# Side-chain replacements in a minibinder against a Cucumis oxidoreductase

The target was an iron-sulfur binding oxidoreductase from Cucumis, possibly a single domain of it.

Target sequence: MSSDFGEHVGEHAGRKYQFRSGGAFRSIDNCAKDRVVVEIATWSLTVVSEKLQVELKLRAVVAAAIALFTKGKLYRFKIQVDAKTNCGSSVQTYDVEVWIPLVGKWEVRSHRLCS

Starting minibinder: DEEEEEEELEELADKMADAFDRKLDKFERELSSLNEEEKREFFERYIELLKKKKRKVKRALKKKDPKDKRERRYDEVEINLLDNWIEIVEAMMR

All structures and effects on binding described here were computed, and none was measured in a laboratory.

## E6->R, D25->E and I88->E

With E6->R, D25->E and I88->E built into the binder, the target was predicted to find it a far looser partner than the starting design, the initial parent. In the parent's first helix, E6 hydrogen-bonded to the backbone of target G104 and D25 formed a salt bridge with target R20. In the third helix, I88 rested on target L68, F69 and T70. The mutant could not be placed reliably and was discarded. Putting a charge on that largely nonpolar patch may have been costly, though any of the three replacements could have contributed.

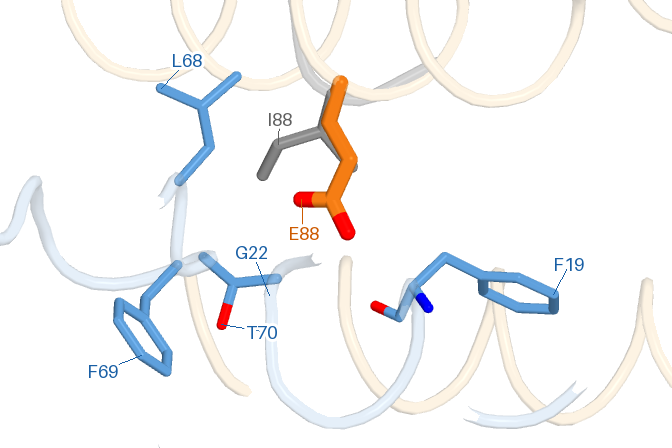
I88->E near target L68, F69 and T70, with the mutant overlaid on the parent's pose, the old side chain gray, the new one orange and target residues blue. Throughout, dashed lines are the polar contacts of just the one model drawn; the text follows the consensus of the predictions, so the two can differ.

## E10->D and L24->K

Modeling suggested that, upon E10->D and L24->K, the binder lost affinity. Both sites lay in the first helix, where E10 leaned on target V103 and G104 and L24 had no consistent partner. Aspartate is shorter than glutamate and less favorable in helices, which might have mattered, but the mutant's position on the target was too uncertain to tell. The parent stayed.

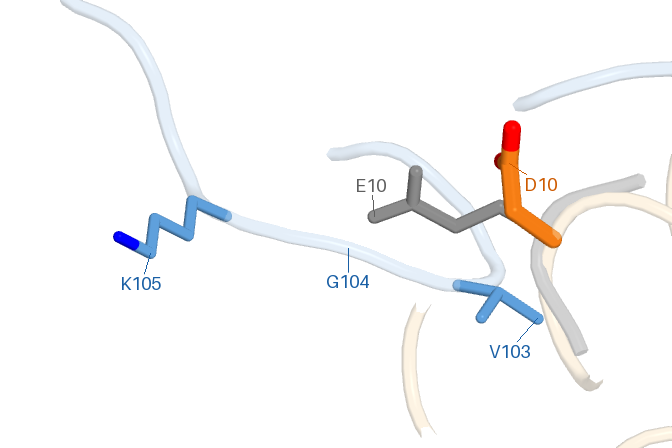
E10->D near target V103, G104 and K105, with the mutant overlaid on the parent's pose.

## L9->D and E87->D

Set against the parent, the mutant with L9->D and E87->D was predicted to bind worse. Binder L9 had only grazed target V103, while E87, in the third helix, lay against target L68 and paired with target K73. No dependable binding mode emerged. A shorter acid may have struggled to reach the lysine, or losing the leucine may have unsettled the first helix. Neither replacement was kept.

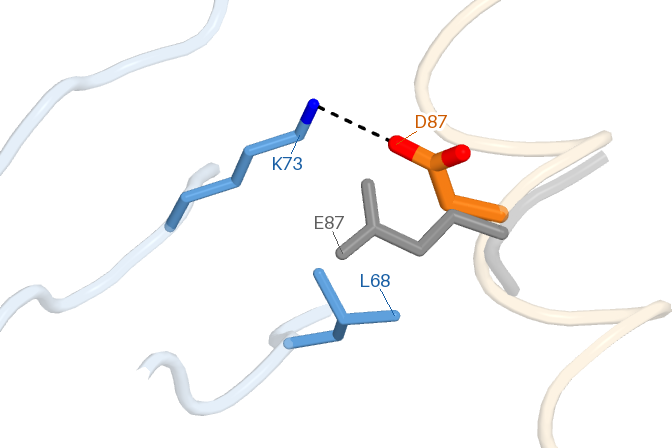
E87->D beside target L68 and K73.

## L9->T and R94->L

Predicted affinity after L9->T and R94->L stood below the parent's. Binder L9 had brushed target V103, and R94, at the binder's C-terminus, had pressed against the similarly charged target R26. Removing that repulsion might have been expected to help, yet the mutant found no convincing fit and was dropped. Both mutants lacking L9 had now fared worse, though neither changed it alone.

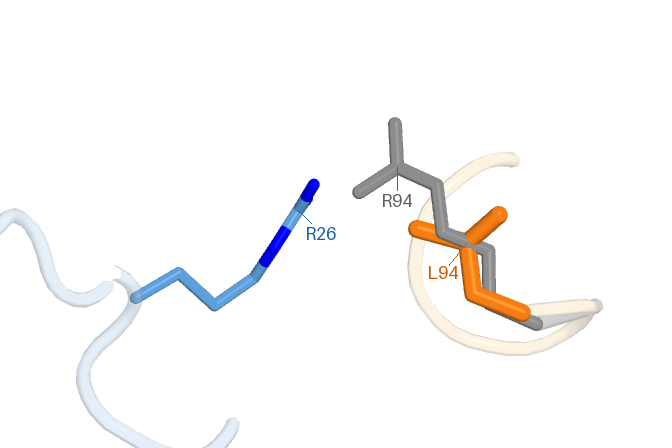
R94->L near target R26, with the mutant overlaid on the parent's pose.

## L24->S, L81->R and E87->Y

Given L24->S, L81->R and E87->Y, the binder was predicted to become a much looser partner. Binder L24 had made no lasting contact, but L81 in the third helix had met target L102, and E87 had engaged target L68 and K73. Charging a hydrophobic contact while removing a salt bridge plausibly explained the loss, although the complex was too uncertain to confirm it. The parent was retained.

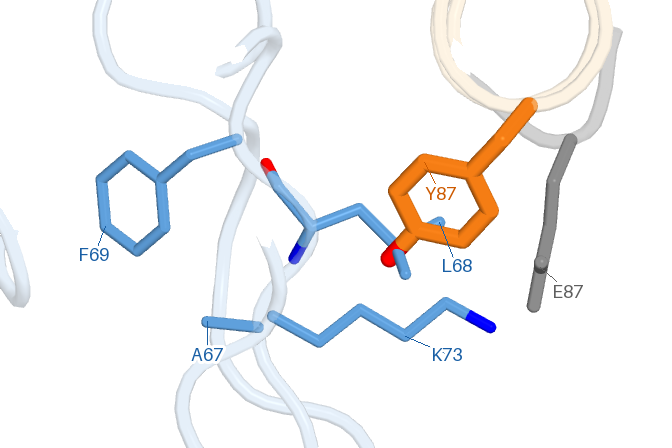
E87->Y near target L68, F69 and K73, with the mutant overlaid on the parent's pose.

## E10->K and L49->K

With E10->K and L49->K, modeling indicated that the binder gained affinity. Binder E10 had packed against target V103 and G104, and K10 kept the V103 contact, presumably through its long hydrocarbon stem. Position 49, in the second helix, had no regular contact with the target before or after. These contacts did not explain the gain or show which replacement caused it. Both were carried forward in the new parent.

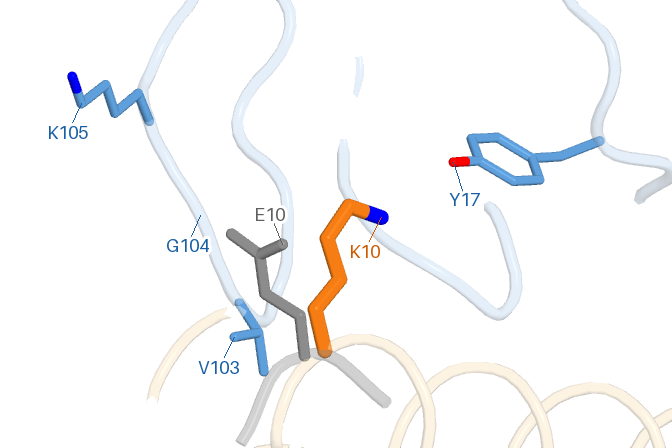
E10->K beside target V103, G104 and K105.

## A17->H and E28->W

The comparison for A17->H and E28->W came out far worse than the parent in predicted binding. Binder A17, in the first helix, sat against target T70 and K71, while E28 farther along just reached target R20. The mutant had no trustworthy placement and was set aside. Both new side chains were bulky, and a ring in the space of alanine's methyl group seemed the likelier obstacle.

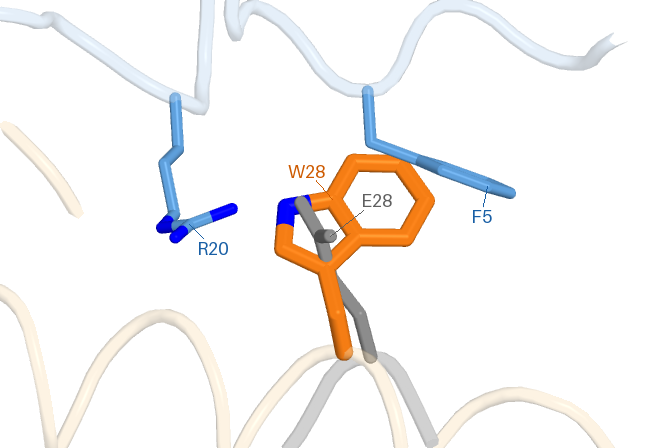
E28->W near target F5 and R20, with the mutant overlaid on the parent's pose.

## A17->E and L24->I

After A17->E and L24->I, computed affinity fell far below the parent's. Binder A17 had nestled against target T70 and K71, and L24 lightly touched target R20 in this parent. Glutamate could in principle have paired with the target's lysine, but no credible complex formed. Lack of room at position 17 was a reasonable inference, though L24->I could have contributed. The parent stayed.

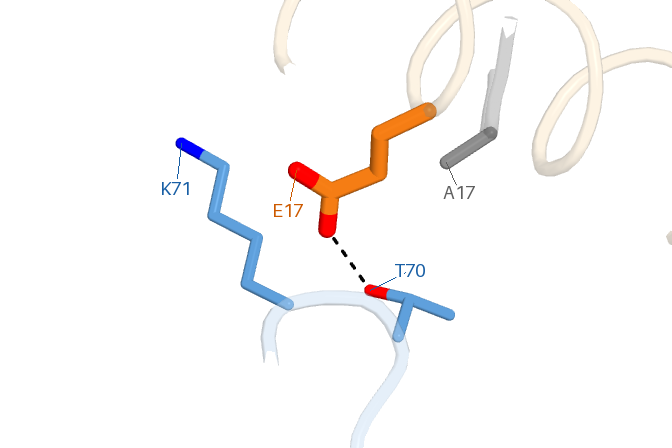
A17->E beside target T70 and K71.

## D14->V and I88->L

Once D14->V and I88->L were introduced, the target was expected to hold the binder more loosely. In the first helix, V14 lay against target K71 as D14 had, but without a complementary charge. Binder I88 had contacted target F69 and T70, whereas L88 kept T70 and traded F69 for target S21, G22 and L68. Binder N80 also gained a hydrogen bond to the backbone of target L102. Broader contact did not bring a better prediction, and the mutant was dropped.

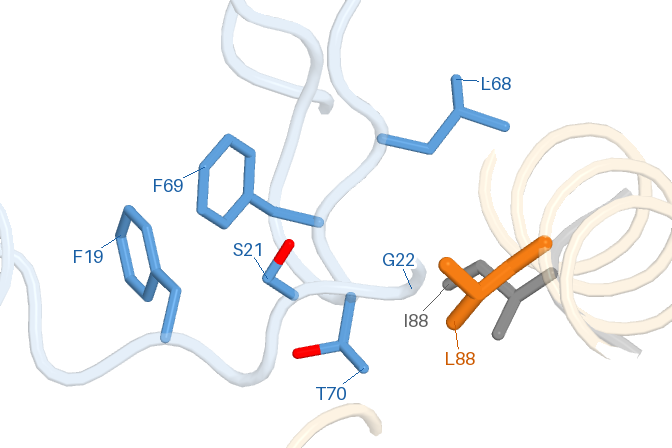
I88->L among target S21, G22, L68, F69 and T70.

## L24->E

Modeling suggested that L24->E alone cost the binder affinity. Binder L24 had skimmed target R20, but E24 settled against target F19 as the whole binder shifted. Binder F27 and Y46 also reached target F19, and binder K39 met target Y17, while the salt bridge from binder D25 to target R20 disappeared. The new contacts apparently did not make up for the original arrangement. The parent kept its leucine.

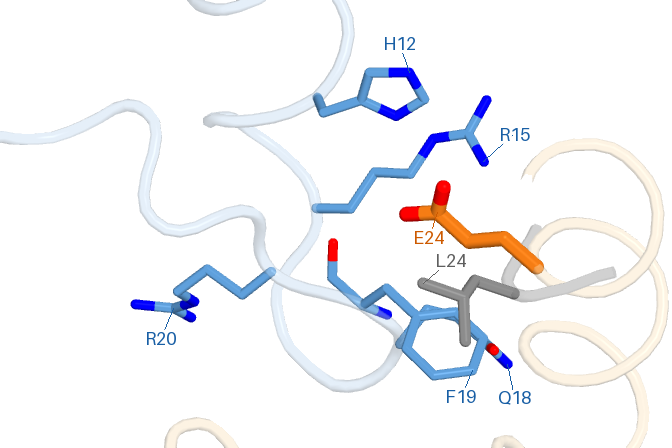
L24->E near target Q18, F19 and R20, with the parent overlaid on the mutant's pose.

## E6->M and R94->Y

Relative to the parent, E6->M with R94->Y gave roughly equivalent predicted binding. Binder M6 grazed target V103 and G104, as E6 did in this parent. Binder Y94 removed the like-charge pairing with target R26 and only brushed target R20. The binder moved, gaining a hydrogen bond from its N80 to the backbone of target L102 but losing the contact between its K10 and target V103. Gains and losses may have canceled, and the parent stayed.

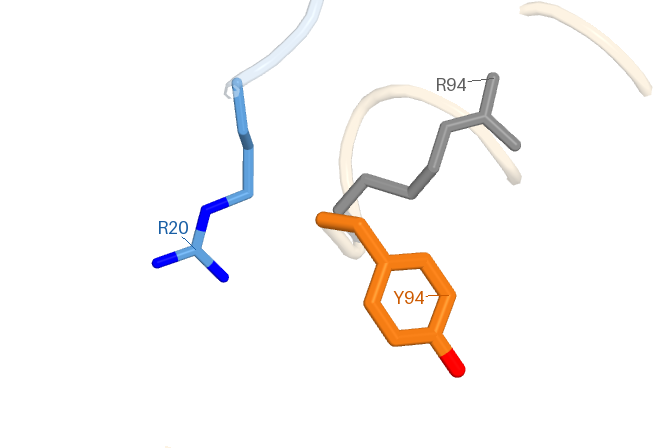
R94->Y near target R20, with the parent overlaid on the mutant's pose.

## A17->L

Predicted affinity after A17->L stood far below that of the parent. Binder A17 had fitted against target T70 and K71, and with leucine there the binder could no longer be placed with confidence. This lone replacement showed that position 17 could account for a large loss by itself. Because leucine is nonpolar and favors helices, as alanine does, size was the likeliest cause. Alanine was kept.

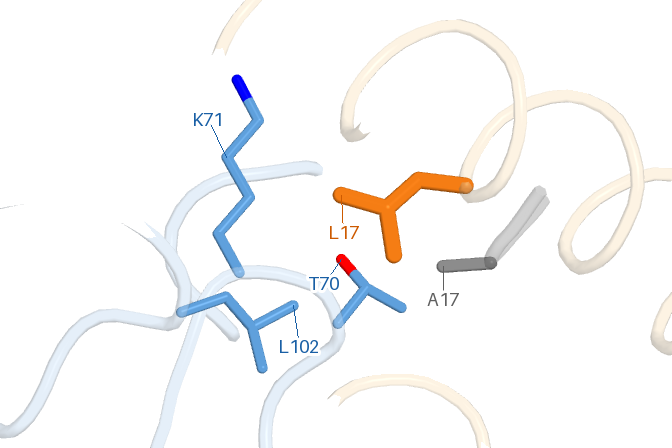
A17->L beside target T70, K71 and L102.

## A13->S

With A13->S in place, the target was predicted to find the binder an essentially unchanged partner. One helical turn from A17, binder A13 made only glancing contact with target V103, and serine did the same. This site seemed to tolerate a small polar group without benefiting from it, so the parent remained.

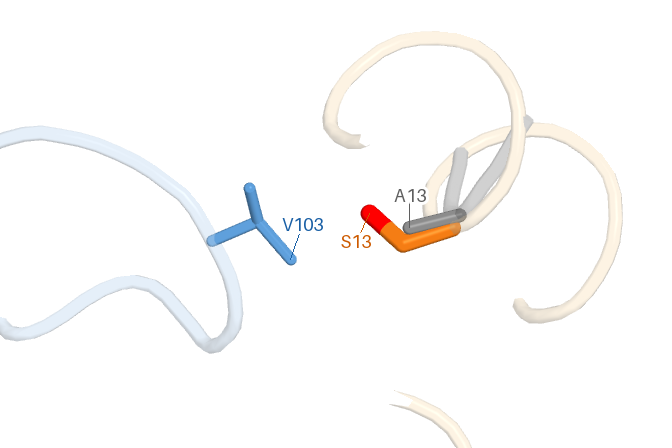
A13->S beside target V103.

## I88->K and A91->E

Upon I88->K and A91->E, the binder lost affinity in the model. Binder K88 kept isoleucine's contact with target T70 but lost the one with target F69. A turn farther along the third helix, A91 had grazed target R26, and E91 only grazed target R26 and L68, forming no salt bridge. The mutant seemed to have given up nonpolar packing without gaining a charge pair, and it was discarded.

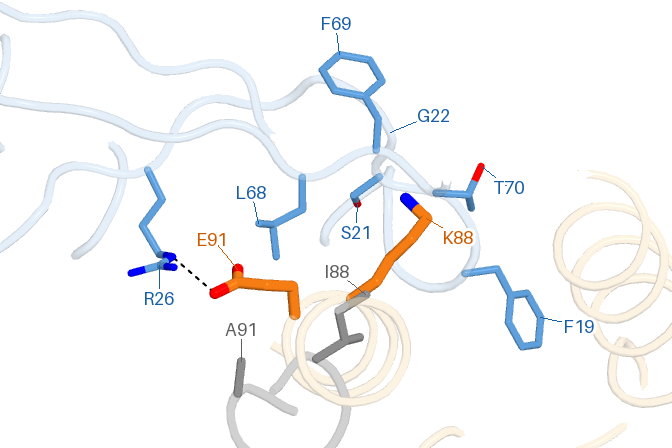
I88->K and A91->E near target R26, L68, F69 and T70.

## A17->P and R73->K

Measured against the parent's prediction, modeled binding with A17->P and R73->K was far worse. Binder A17 had lain against target T70 and K71, while R73 in the third helix had scarcely reached target V103. No reliable complex resulted. Proline lacks the backbone hydrogen that a helix needs, so it probably distorted this close approach, making it a stronger suspect than the conservative lysine. The parent stayed.

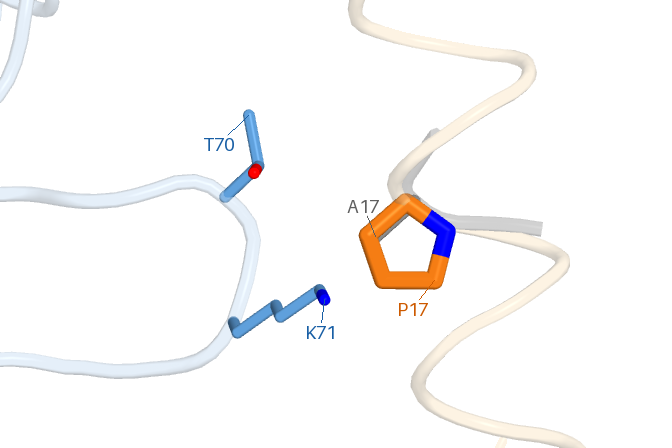
A17->P beside target T70 and K71.

## K10->L and D21->H

Following K10->L and D21->H, expected affinity lay far beneath the parent's. Binder K10 had rested on target V103, and D21, in the first helix, had packed against target R20 and formed a salt bridge with it. The mutant's binding mode was unresolved. Trading that small acid for a mostly neutral ring was a plausible cause, but its effect could not be separated from that of K10->L. Neither was kept.

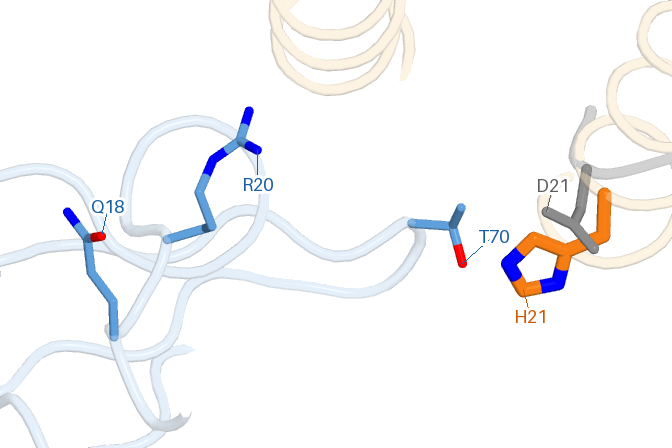
D21->H beside target Q18, R20 and T70.

## I88->H

Carrying I88->H alone, the binder was predicted to be a looser partner. Histidine contacted target F69 and T70 just as isoleucine had, and binder N80 gained a hydrogen bond to the backbone of target L102. The contacts therefore did not account for the decline. Together with the earlier mutants containing glutamate, leucine or lysine here, it suggested that both the shape and the nonpolar character of isoleucine mattered. The parent kept I88.

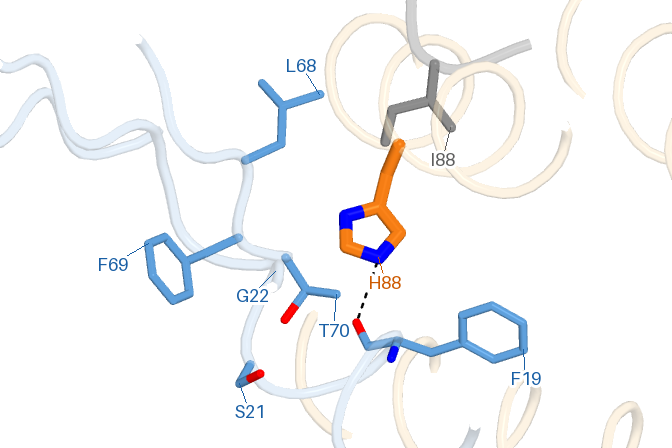
I88->H among target L68, F69 and T70.

## W85->V

Modeling indicated that W85->V raised the binder's affinity. In the parent, this third-helix tryptophan touched target T70 only lightly, as did the valine replacing it. The differences lay elsewhere: binder L9 now packed against target V103, binder V77 against target L102 and binder L81 against target T70. Binder F20 lost its contact with target T70, and binder N84 its contact with target L102. Removing a bulky ring may have let the helices settle more favorably. This mutant became the parent.

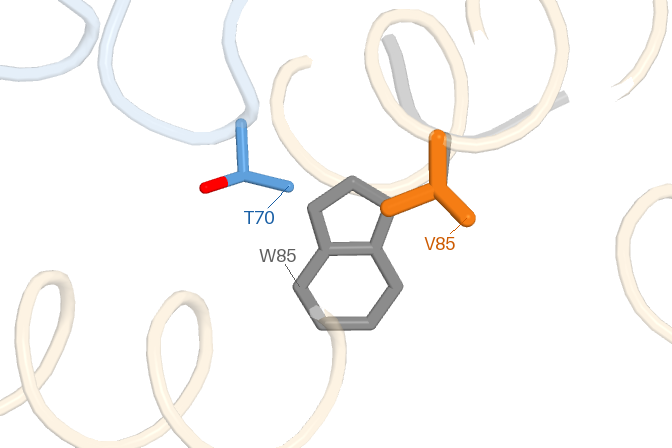
W85->V beside target T70.

## K63->R, A91->V and R94->Q

Compared with that parent, the mutant with K63->R, A91->V and R94->Q was predicted to bind better. Position 63, in the second helix, had no stable target contact with either side chain. Binder A91 had only brushed target S21 and R26, whereas V91 packed against R26. Binder Q94 replaced the like-charge encounter with that arginine by a hydrogen bond, and binder E28 and M92 gained contacts with target R20. Better complementarity around target R26 was a plausible explanation, though no replacement was tested alone. All three were kept.

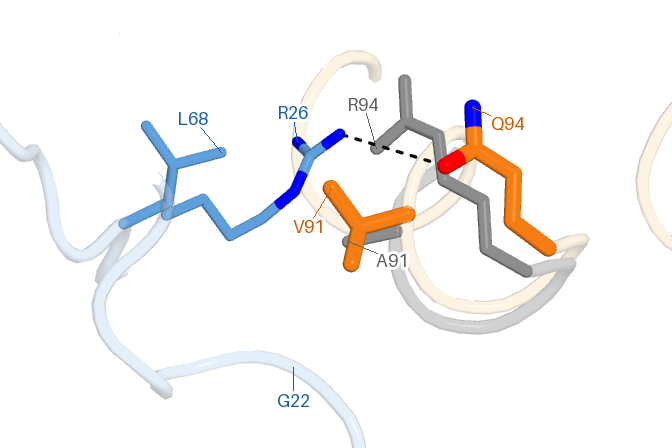
A91->V and R94->Q near target G22, R26 and L68.

## The resulting design

That mutant was the best overall, combining E10->K, L49->K, K63->R, W85->V, A91->V and R94->Q. Its interface was modeled with confidence, and its predicted binding was far better than that of the starting design.

Final minibinder: DEEEEEEELKELADKMADAFDRKLDKFERELSSLNEEEKREFFERYIEKLKKKKRKVKRALKRKDPKDKRERRYDEVEINLLDNVIEIVEVMMQ

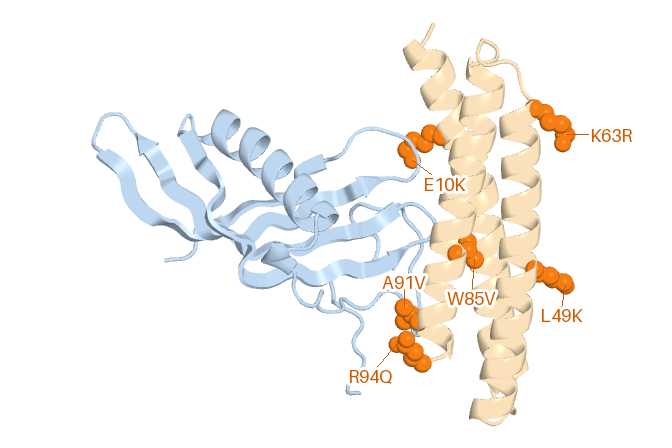
The whole final complex, with the target pale blue, the binder pale orange and side chains that differ from the start shown as orange spheres.

## What the predictions favored against this target

The predictions favored a binder whose first and third helices met the target around its T70. Alanine at binder position 17 suited the close approach to target T70 and K71, and isoleucine at 88 suited target L68, F69 and T70. Nearby, binder N84 hydrogen-bonded to the backbone of target T70, and valine was preferred to tryptophan at 85. Binder L9, V77, L81 and the stem of K10 supplied nonpolar surface for the target's L102 and V103 loop, with binder E6 bonding to the backbone of target G104.

Acids on the binder matched the target's basic residues: D18 paired with K71, D21 and D25 with R20, and E87 with K73. Beside target R26, the best design offered a compact nonpolar side chain at 91 and a neutral hydrogen-bonding one at 94.

The clearest things to avoid were bulk at binder position 17, histidine at 88 and glutamate at 24. Mutants with proline at 17, other replacements at 88, or changes to L9, D21, L81 or E87 also had weaker predicted binding, though always alongside other replacements.